# Side-chain changes in a minibinder against serine/arginine repetitive matrix protein 1

Target sequence: MTAADTAERFRAAVEKRELASMEALFTENVRLLSPVKFTPFEGRPMVLGLFGVLLRTFQDFRYIGHFEGAALTSTDDTEQPSEILLFKAAVDGKEIHGIDLLQFDEDGLIKEFTVMVRPMSAVQALGAAVLAGLTEDGMA

Starting minibinder: NNDPPMTEEEFEKSATKYIAAIKFHQRVVDDPASSEQQKNAARQIIEFVIESLENAIAFYKAQQ

Predicted starting complex, target first:
């Protein structure tokens, strides 16, 4: 599966809010770098848990742009095929403007996922909502 | 959309929720009935909450 195929499937899964179709797109040891937590979230189970919350947390989510290229990963300085997906959304009435940086292994699976968000009030609203969702899921 | 500055009361209430979340996830880590996957997730969530609280403090101070 190519990086471009994976990126397209990821975009479709987010737009359709289909968590089940995301599991096959990530490596087992995927790392997610969030706009809040400096150290990555590690592992496919953890990252899927985050997306389970994110998919139900974002309102009016839409991708608004796409760039392809190559970049070093944050964890091992290895140049990898990379895609940037620009998005807009809302959480609790706060407008969110952000990017998803997807970086792929040799099989075209996502090995690193970096989320960057602006402005600061949006980061805080998103962080609070994600925490609430993760805690709620932990109680189940 | 600019939000009004957070009041001290609003900030304190928010910080209380972060602390409660830390305590909740620490109990998951300490519970012998929790799976290793649950404990691993809870440890990562605790890191997230601590950094979220630090960011909230910094943001509140910047608005004063």

The site on the target, serine/arginine repetitive matrix protein 1, has two sides. One is helical, running from M120 to M139, with G127, V130, L131 and L134 forming a nonpolar surface. The other comprises loop residues such as V36, K37 and F41, together with P45 and M46 in the following helix.

The binder's second helix spans both sides. Its F48 sits in the middle, its E47 and E51 face the target loop, and its F59 reaches target M120 and Q124. From the first helix, binder Y18 and A21 meet target L131, while binder F24 and H25 meet target T135.

All structures and effects on binding here are computed, so they are plausible estimates rather than measurements. Each candidate is made from, and compared with, the best design so far, which is called the parent sequence.

## 1. D3E

Under D3E, the interface is predicted to become neither stronger nor weaker. D3, in the binder's N-terminal loop, rests against target K94 and forms a salt bridge with it. The longer glutamate loses the packing but keeps the charge pair. The parent sequence retains aspartate.

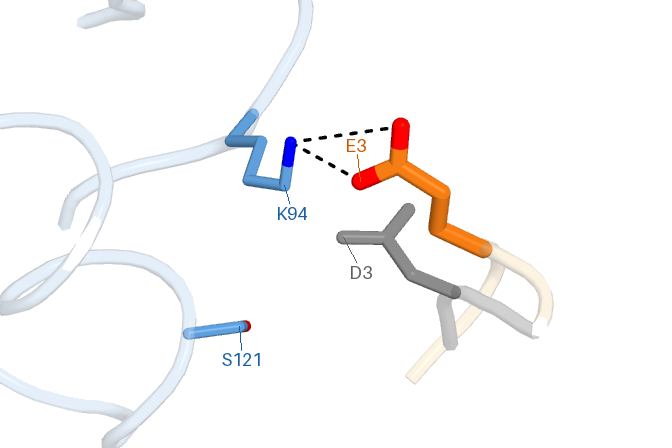
D3E beside target K94 and S121, with the old side chain in gray, the new one in orange and target residues in blue. In every panel, a dashed line is a polar contact in that particular model; the discussion ignores those that don't recur across predictions.

## 2. A21L

A21L gives a worse predicted binder and is dropped. In the first helix, alanine touches target L131, and leucine extends that contact to target T135. Elsewhere, binder E47 loses its hydrogen bond to target T39, and binder D3 its packing against target K94. The extra bulk may nudge the binder out of register.

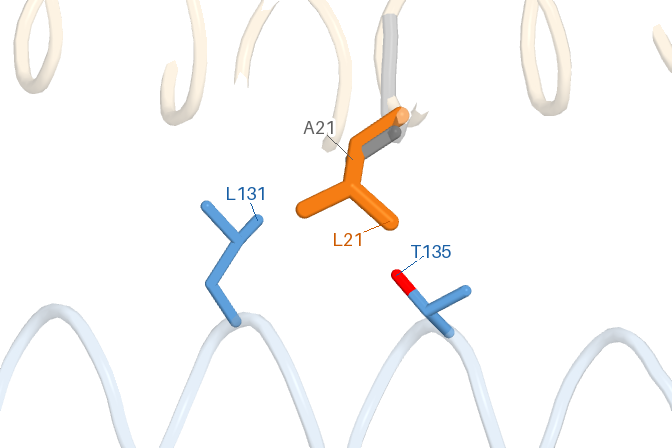
A21L with target L131 and T135.

## 3. I22A

In the I22A variant, modelled recognition of the target improves, and this becomes the parent sequence. Neither residue at this first-helix position makes a lasting target contact, and binder D3 loses its hold on target K94, so the contacts do not explain the gain. One possibility is that the helix forms more readily without a β-branched side chain here.

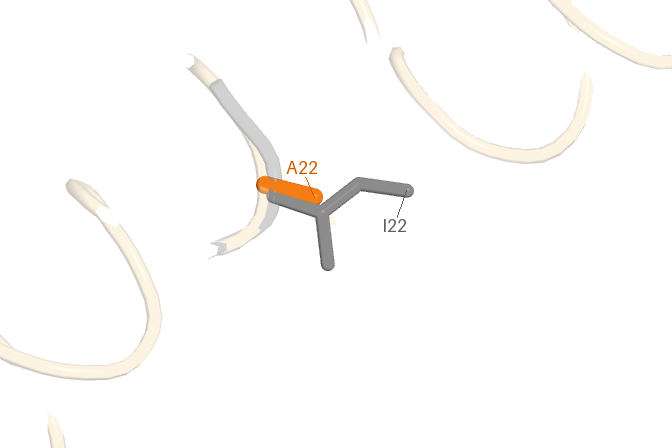
I22A, with no target residue near enough to be drawn.

## 4. S52L

The S52L mutation is predicted to be strongly affinity-enhancing and is carried forward. Serine, in the second helix, only grazes target V36 and Q124. Leucine settles against target V36, G127 and L131, and the neighbouring binder E51 now also meets target V36. The likely reason is that a hydrophobic side chain covers a nonpolar patch that the small, polar serine leaves open.

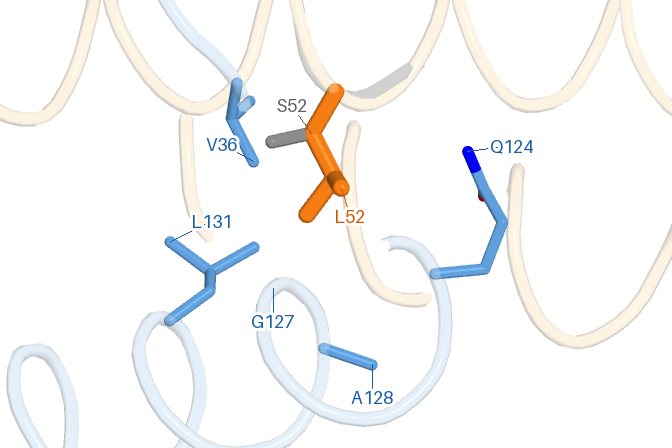
S52L among target V36, Q124, G127, A128 and L131.

## 5. D3N

The sequence containing D3N is expected to bind with unchanged tightness. In the current parent sequence, this loop aspartate hydrogen-bonds to target S121. Asparagine keeps that bond and adds some packing against the same serine, which suggests the charge is dispensable. The mutation is not kept.

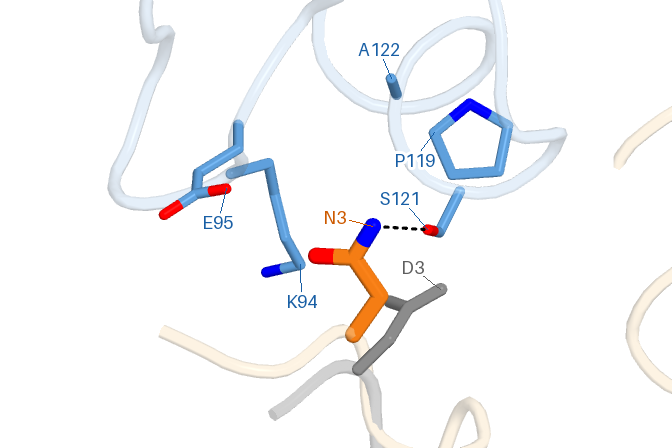
D3N with target K94, E95, P119, S121 and A122.

## 6. F24P

Under F24P, the predicted interface becomes much weaker, so F24 stays. Its ring lies across target T135, G138 and M139, whereas proline only brushes target T135 and A140. Packing is also lost between binder H25 and target T135, and between binder F59 and target Q124. Proline removes a broad nonpolar surface and, having no backbone NH, may distort the first helix as well.

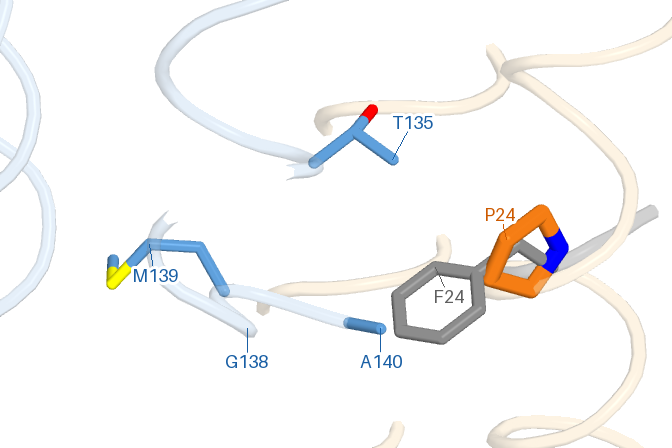
F24P with target T135, G138, M139 and A140.

## 7. F59L

F59L brings no change in computed binding. Near the end of the second helix, phenylalanine touches target M120, S121 and Q124, and leucine keeps all but the serine. An aromatic ring seems unnecessary at this edge of the site. The parent sequence is unchanged.

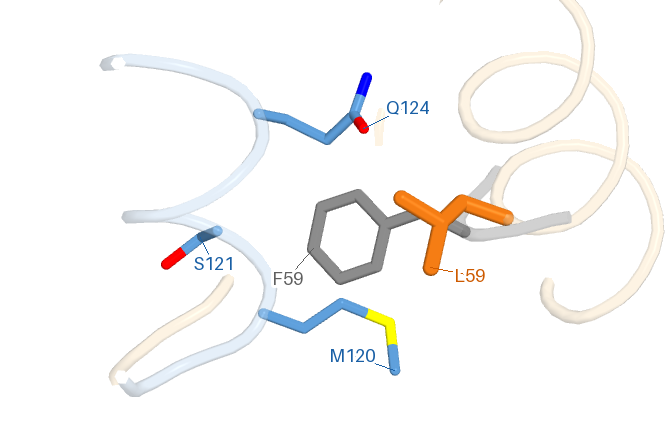
F59L beside target M120, S121 and Q124.

## 8. E51Q+F59M

In the E51Q+F59M variant, predicted recognition is better than in the parent sequence, and both mutations are kept. Glutamine 51 stays against target V36 and K37 but gives up the glutamate's contact with target F38, including a hydrogen bond to its backbone. Methionine 59 holds on to target M120 and Q124 and releases S121.

Between these two second-helix positions, binder N55 and the backbone of binder L52 gain hydrogen bonds to target Q124, and N55 also comes to rest against it. That closer fit may account for the gain, but neither mutation can be credited alone.

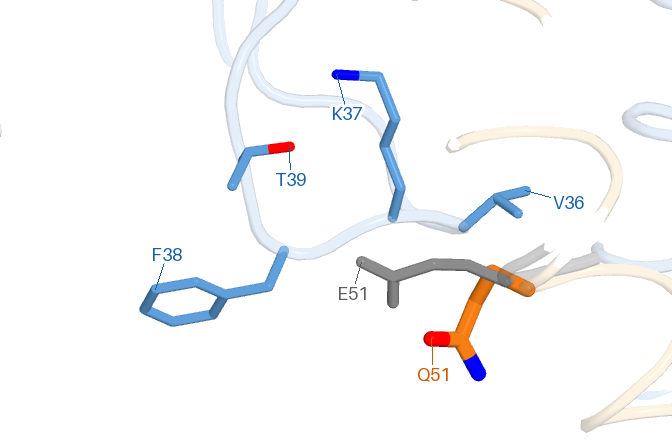
E51Q with target V36, K37, F38 and T39.

## 9. F24K+Q51E

The F24K+Q51E pair is predicted to be affinity-reducing and is discarded. Lysine 24 touches target T135 and hydrogen-bonds to its backbone, but loses the ring's contacts with target G138 and M139. Glutamate 51 meets target V36 and K37 just as glutamine does.

Binder N55 loses its packing against target Q124. New contacts, including a salt bridge from binder D3 to target K94, do not compensate. Loss of the ring is a plausible cause, consistent with F24P, although the restored charge at binder position 51 may contribute.

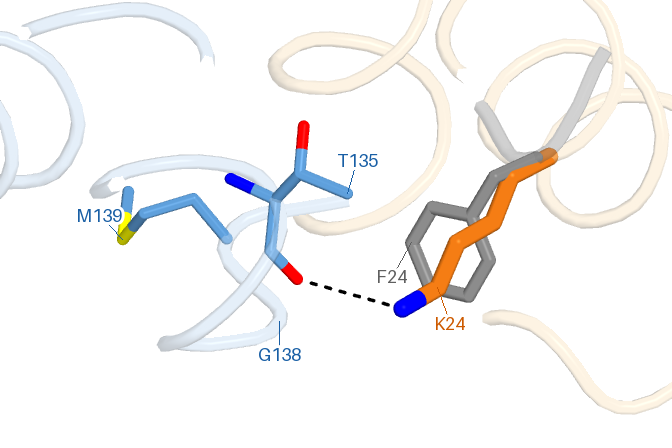
F24K beside target T135, G138 and M139.

## 10. E47P+V49A

The sequence containing E47P+V49A is predicted to bind more tightly and becomes the parent sequence. Proline 47 still touches target K37, but the glutamate's salt bridge to it and hydrogen bond to target T39 are gone. Alanine 49 meets target L131, as valine does. Binder Y18 gains a hydrogen bond to target Q124, while binder N55 loses its packing there.

This is surprising, since proline usually strains a helix, and the contacts offer no clear explanation. The second helix may seat itself a little differently, but the effects of the two mutations cannot be separated.

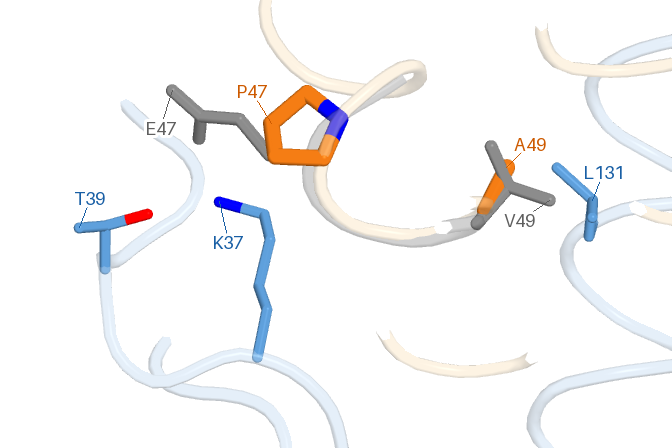
E47P+V49A with target K37, T39 and L131.

## 11. F48Y+M59E

Under F48Y+M59E, the modelled interface stays about as strong, and neither mutation is adopted. Tyrosine 48 occupies the same central pocket as phenylalanine, among target V36, K37, F41, G127, V130 and L131. Glutamate 59 loses the methionine's contacts with target M120 and Q124. Unless opposing effects cancel, the pocket accepts a hydroxyl and binder position 59 contributes little.

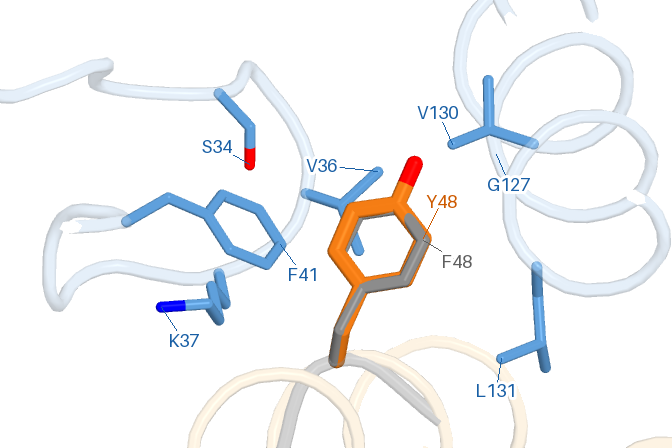
F48Y among target S34, V36, K37, F41, G127, V130 and L131.

## 12. Y18I+M59F

Y18I+M59F makes no appreciable difference to predicted binding. In the first helix, isoleucine 18 keeps target L131 but loses the tyrosine's contact with target A128 and hydrogen bond to target Q124. Phenylalanine 59 keeps target M120 and trades Q124 for S121.

Binder L52 spreads onto target Q124 and A128, and binder A21 reaches target T135, while binder P47 leaves target K37. These gains and losses may balance. The parent sequence stands.

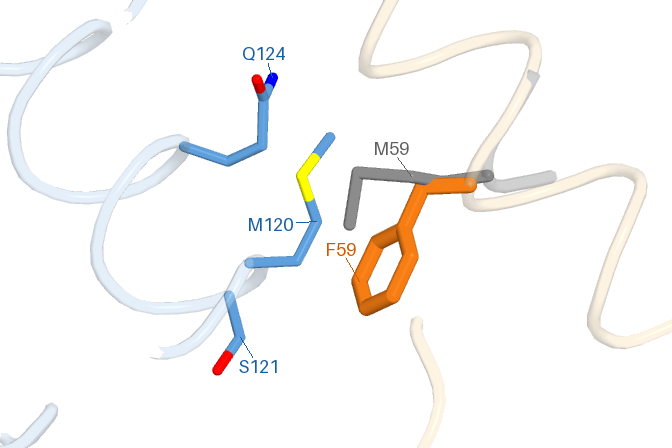
M59F with target M120, S121 and Q124.

## 13. Q37N

In the Q37N variant, computed recognition is about equal to that of the parent sequence, which keeps Q37. This glutamine, early in the second helix, leans on target P45, and the shorter asparagine has no persistent partner. That peripheral contact appears to be worth little.

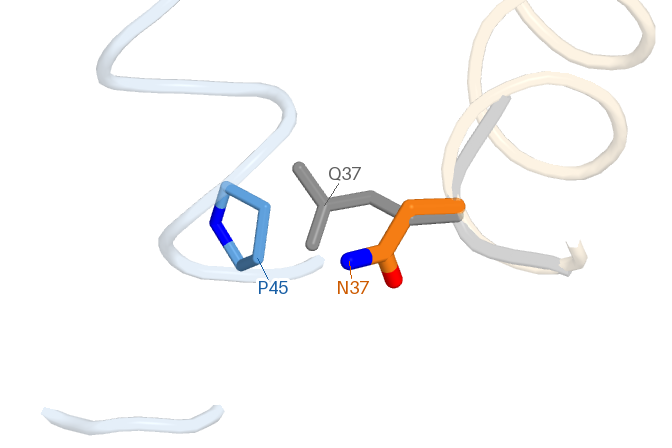
Q37N near target P45.

## 14. N55T

The N55T mutation is predicted to be affinity-neutral and is left behind. Asparagine hydrogen-bonds from the second helix to target Q124, whereas threonine makes no stable contact. The bonds from binder Y18 and the L52 backbone to that glutamine disappear too. The polar network therefore seems dispensable, which weakens it as an explanation for candidate 8.

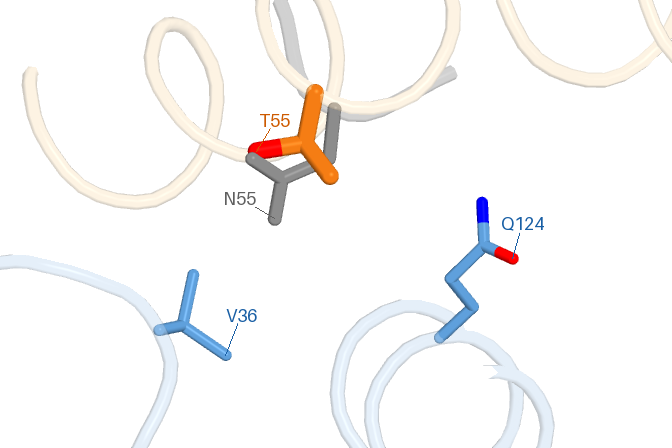
N55T with target V36 and Q124.

## 15. A22L

The sequence containing A22L is expected to bind about as tightly as the parent sequence, so alanine stays. Neither side chain engages the target consistently. Leucine is as large as the original isoleucine, so size alone is unlikely to explain the benefit of I22A. A preference for helix-favoring residues without β-branching would fit both results.

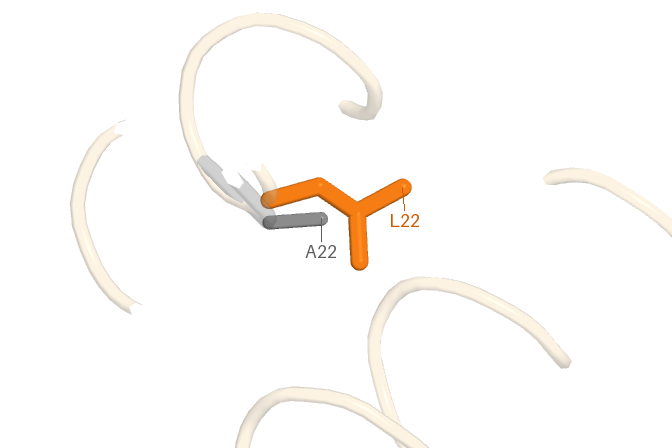
A22L, with no target residue close enough to show.

## 16. F48Y+L52V

Under F48Y+L52V, the predicted interface is neither stronger nor weaker, and the parent sequence is retained. Tyrosine 48 again reproduces the phenylalanine's contacts. Valine 52 loses target V36 and gains A128, while keeping G127, L131 and its own backbone hydrogen bond to target Q124.

Binder Y18 and N55 lose their bonds to that glutamine, and binder A21 picks up target T135. At least alongside tyrosine 48, a smaller hydrophobic residue seems to cover the patch adequately.

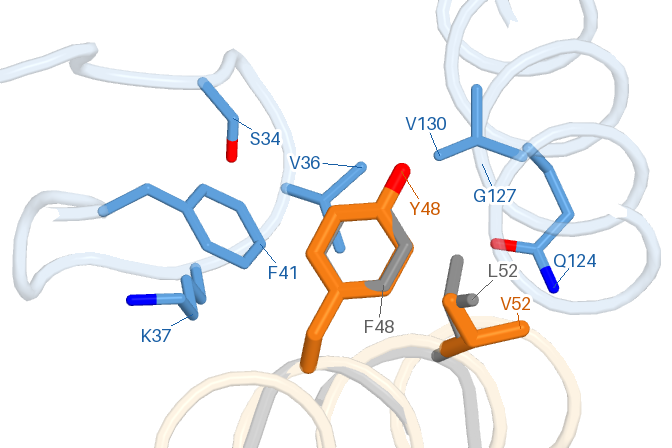
F48Y+L52V among target S34, V36, K37, F41, Q124, G127 and V130.

## 17. A49L+L52E

A49L+L52E gives a far worse predicted binder and is rejected. Leucine 49 touches target L131, as alanine does. Glutamate 52 remains beside target V36 and G127 but loses target L131 and the backbone bond to target Q124. Binder Y18 also parts from target Q124 and A128, and binder P47 from target K37.

Burying a carboxylate on a nonpolar patch is the likeliest cost. Crowding by the larger residue at binder position 49 could add to it, and this candidate does not distinguish the two.

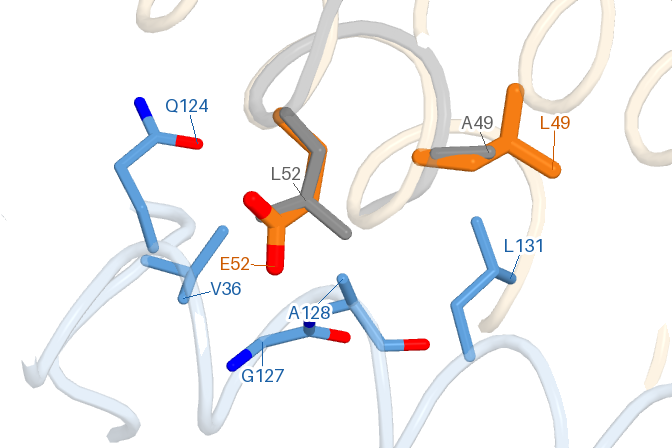
A49L+L52E with target V36, Q124, G127, A128 and L131.

## The best design and what the target favors

Candidate 10 ranks highest, with predicted binding far better than that of the starting design. Relative to the start, it carries I22A+E47P+V49A+E51Q+S52L+F59M.

Final sequence: NNDPPMTEEEFEKSATKYIAAAKFHQRVVDDPASSEQQKNAARQIIPFAIQLLENAIAMYKAQQ

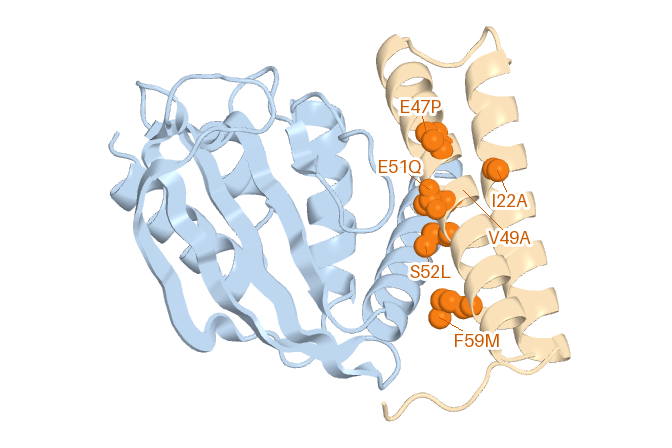
The whole final complex, with the target in pale blue, the binder in pale orange and the side chains that differ from the start as orange spheres.

The predictions favor a hydrophobic core over target V36, G127 and L131. Binder position 52 gives the clearest signal: leucine is far better than serine, and valine appears acceptable. Binder position 48 fills the adjoining pocket with phenylalanine or tyrosine, though only aromatic residues are tested there. Binder position 24 does best with phenylalanine across target T135, G138 and M139. Binder H25, Q44 and I45 also line the interface but are never varied.

Around that core, the predictions favor a small residue at binder position 21, and alanine or leucine at 22. Binder P47 with A49, and Q51 with M59, are supported only as pairs. Binder positions 3, 37, 55 and 59 tolerate the substitutions tried, and several salt bridges and hydrogen bonds can be lost without an evident penalty.

The changes to avoid, on these predictions, are extra bulk at binder position 21, proline and probably lysine at 24, and a negative charge at 52, at least in combination with a larger residue at 49.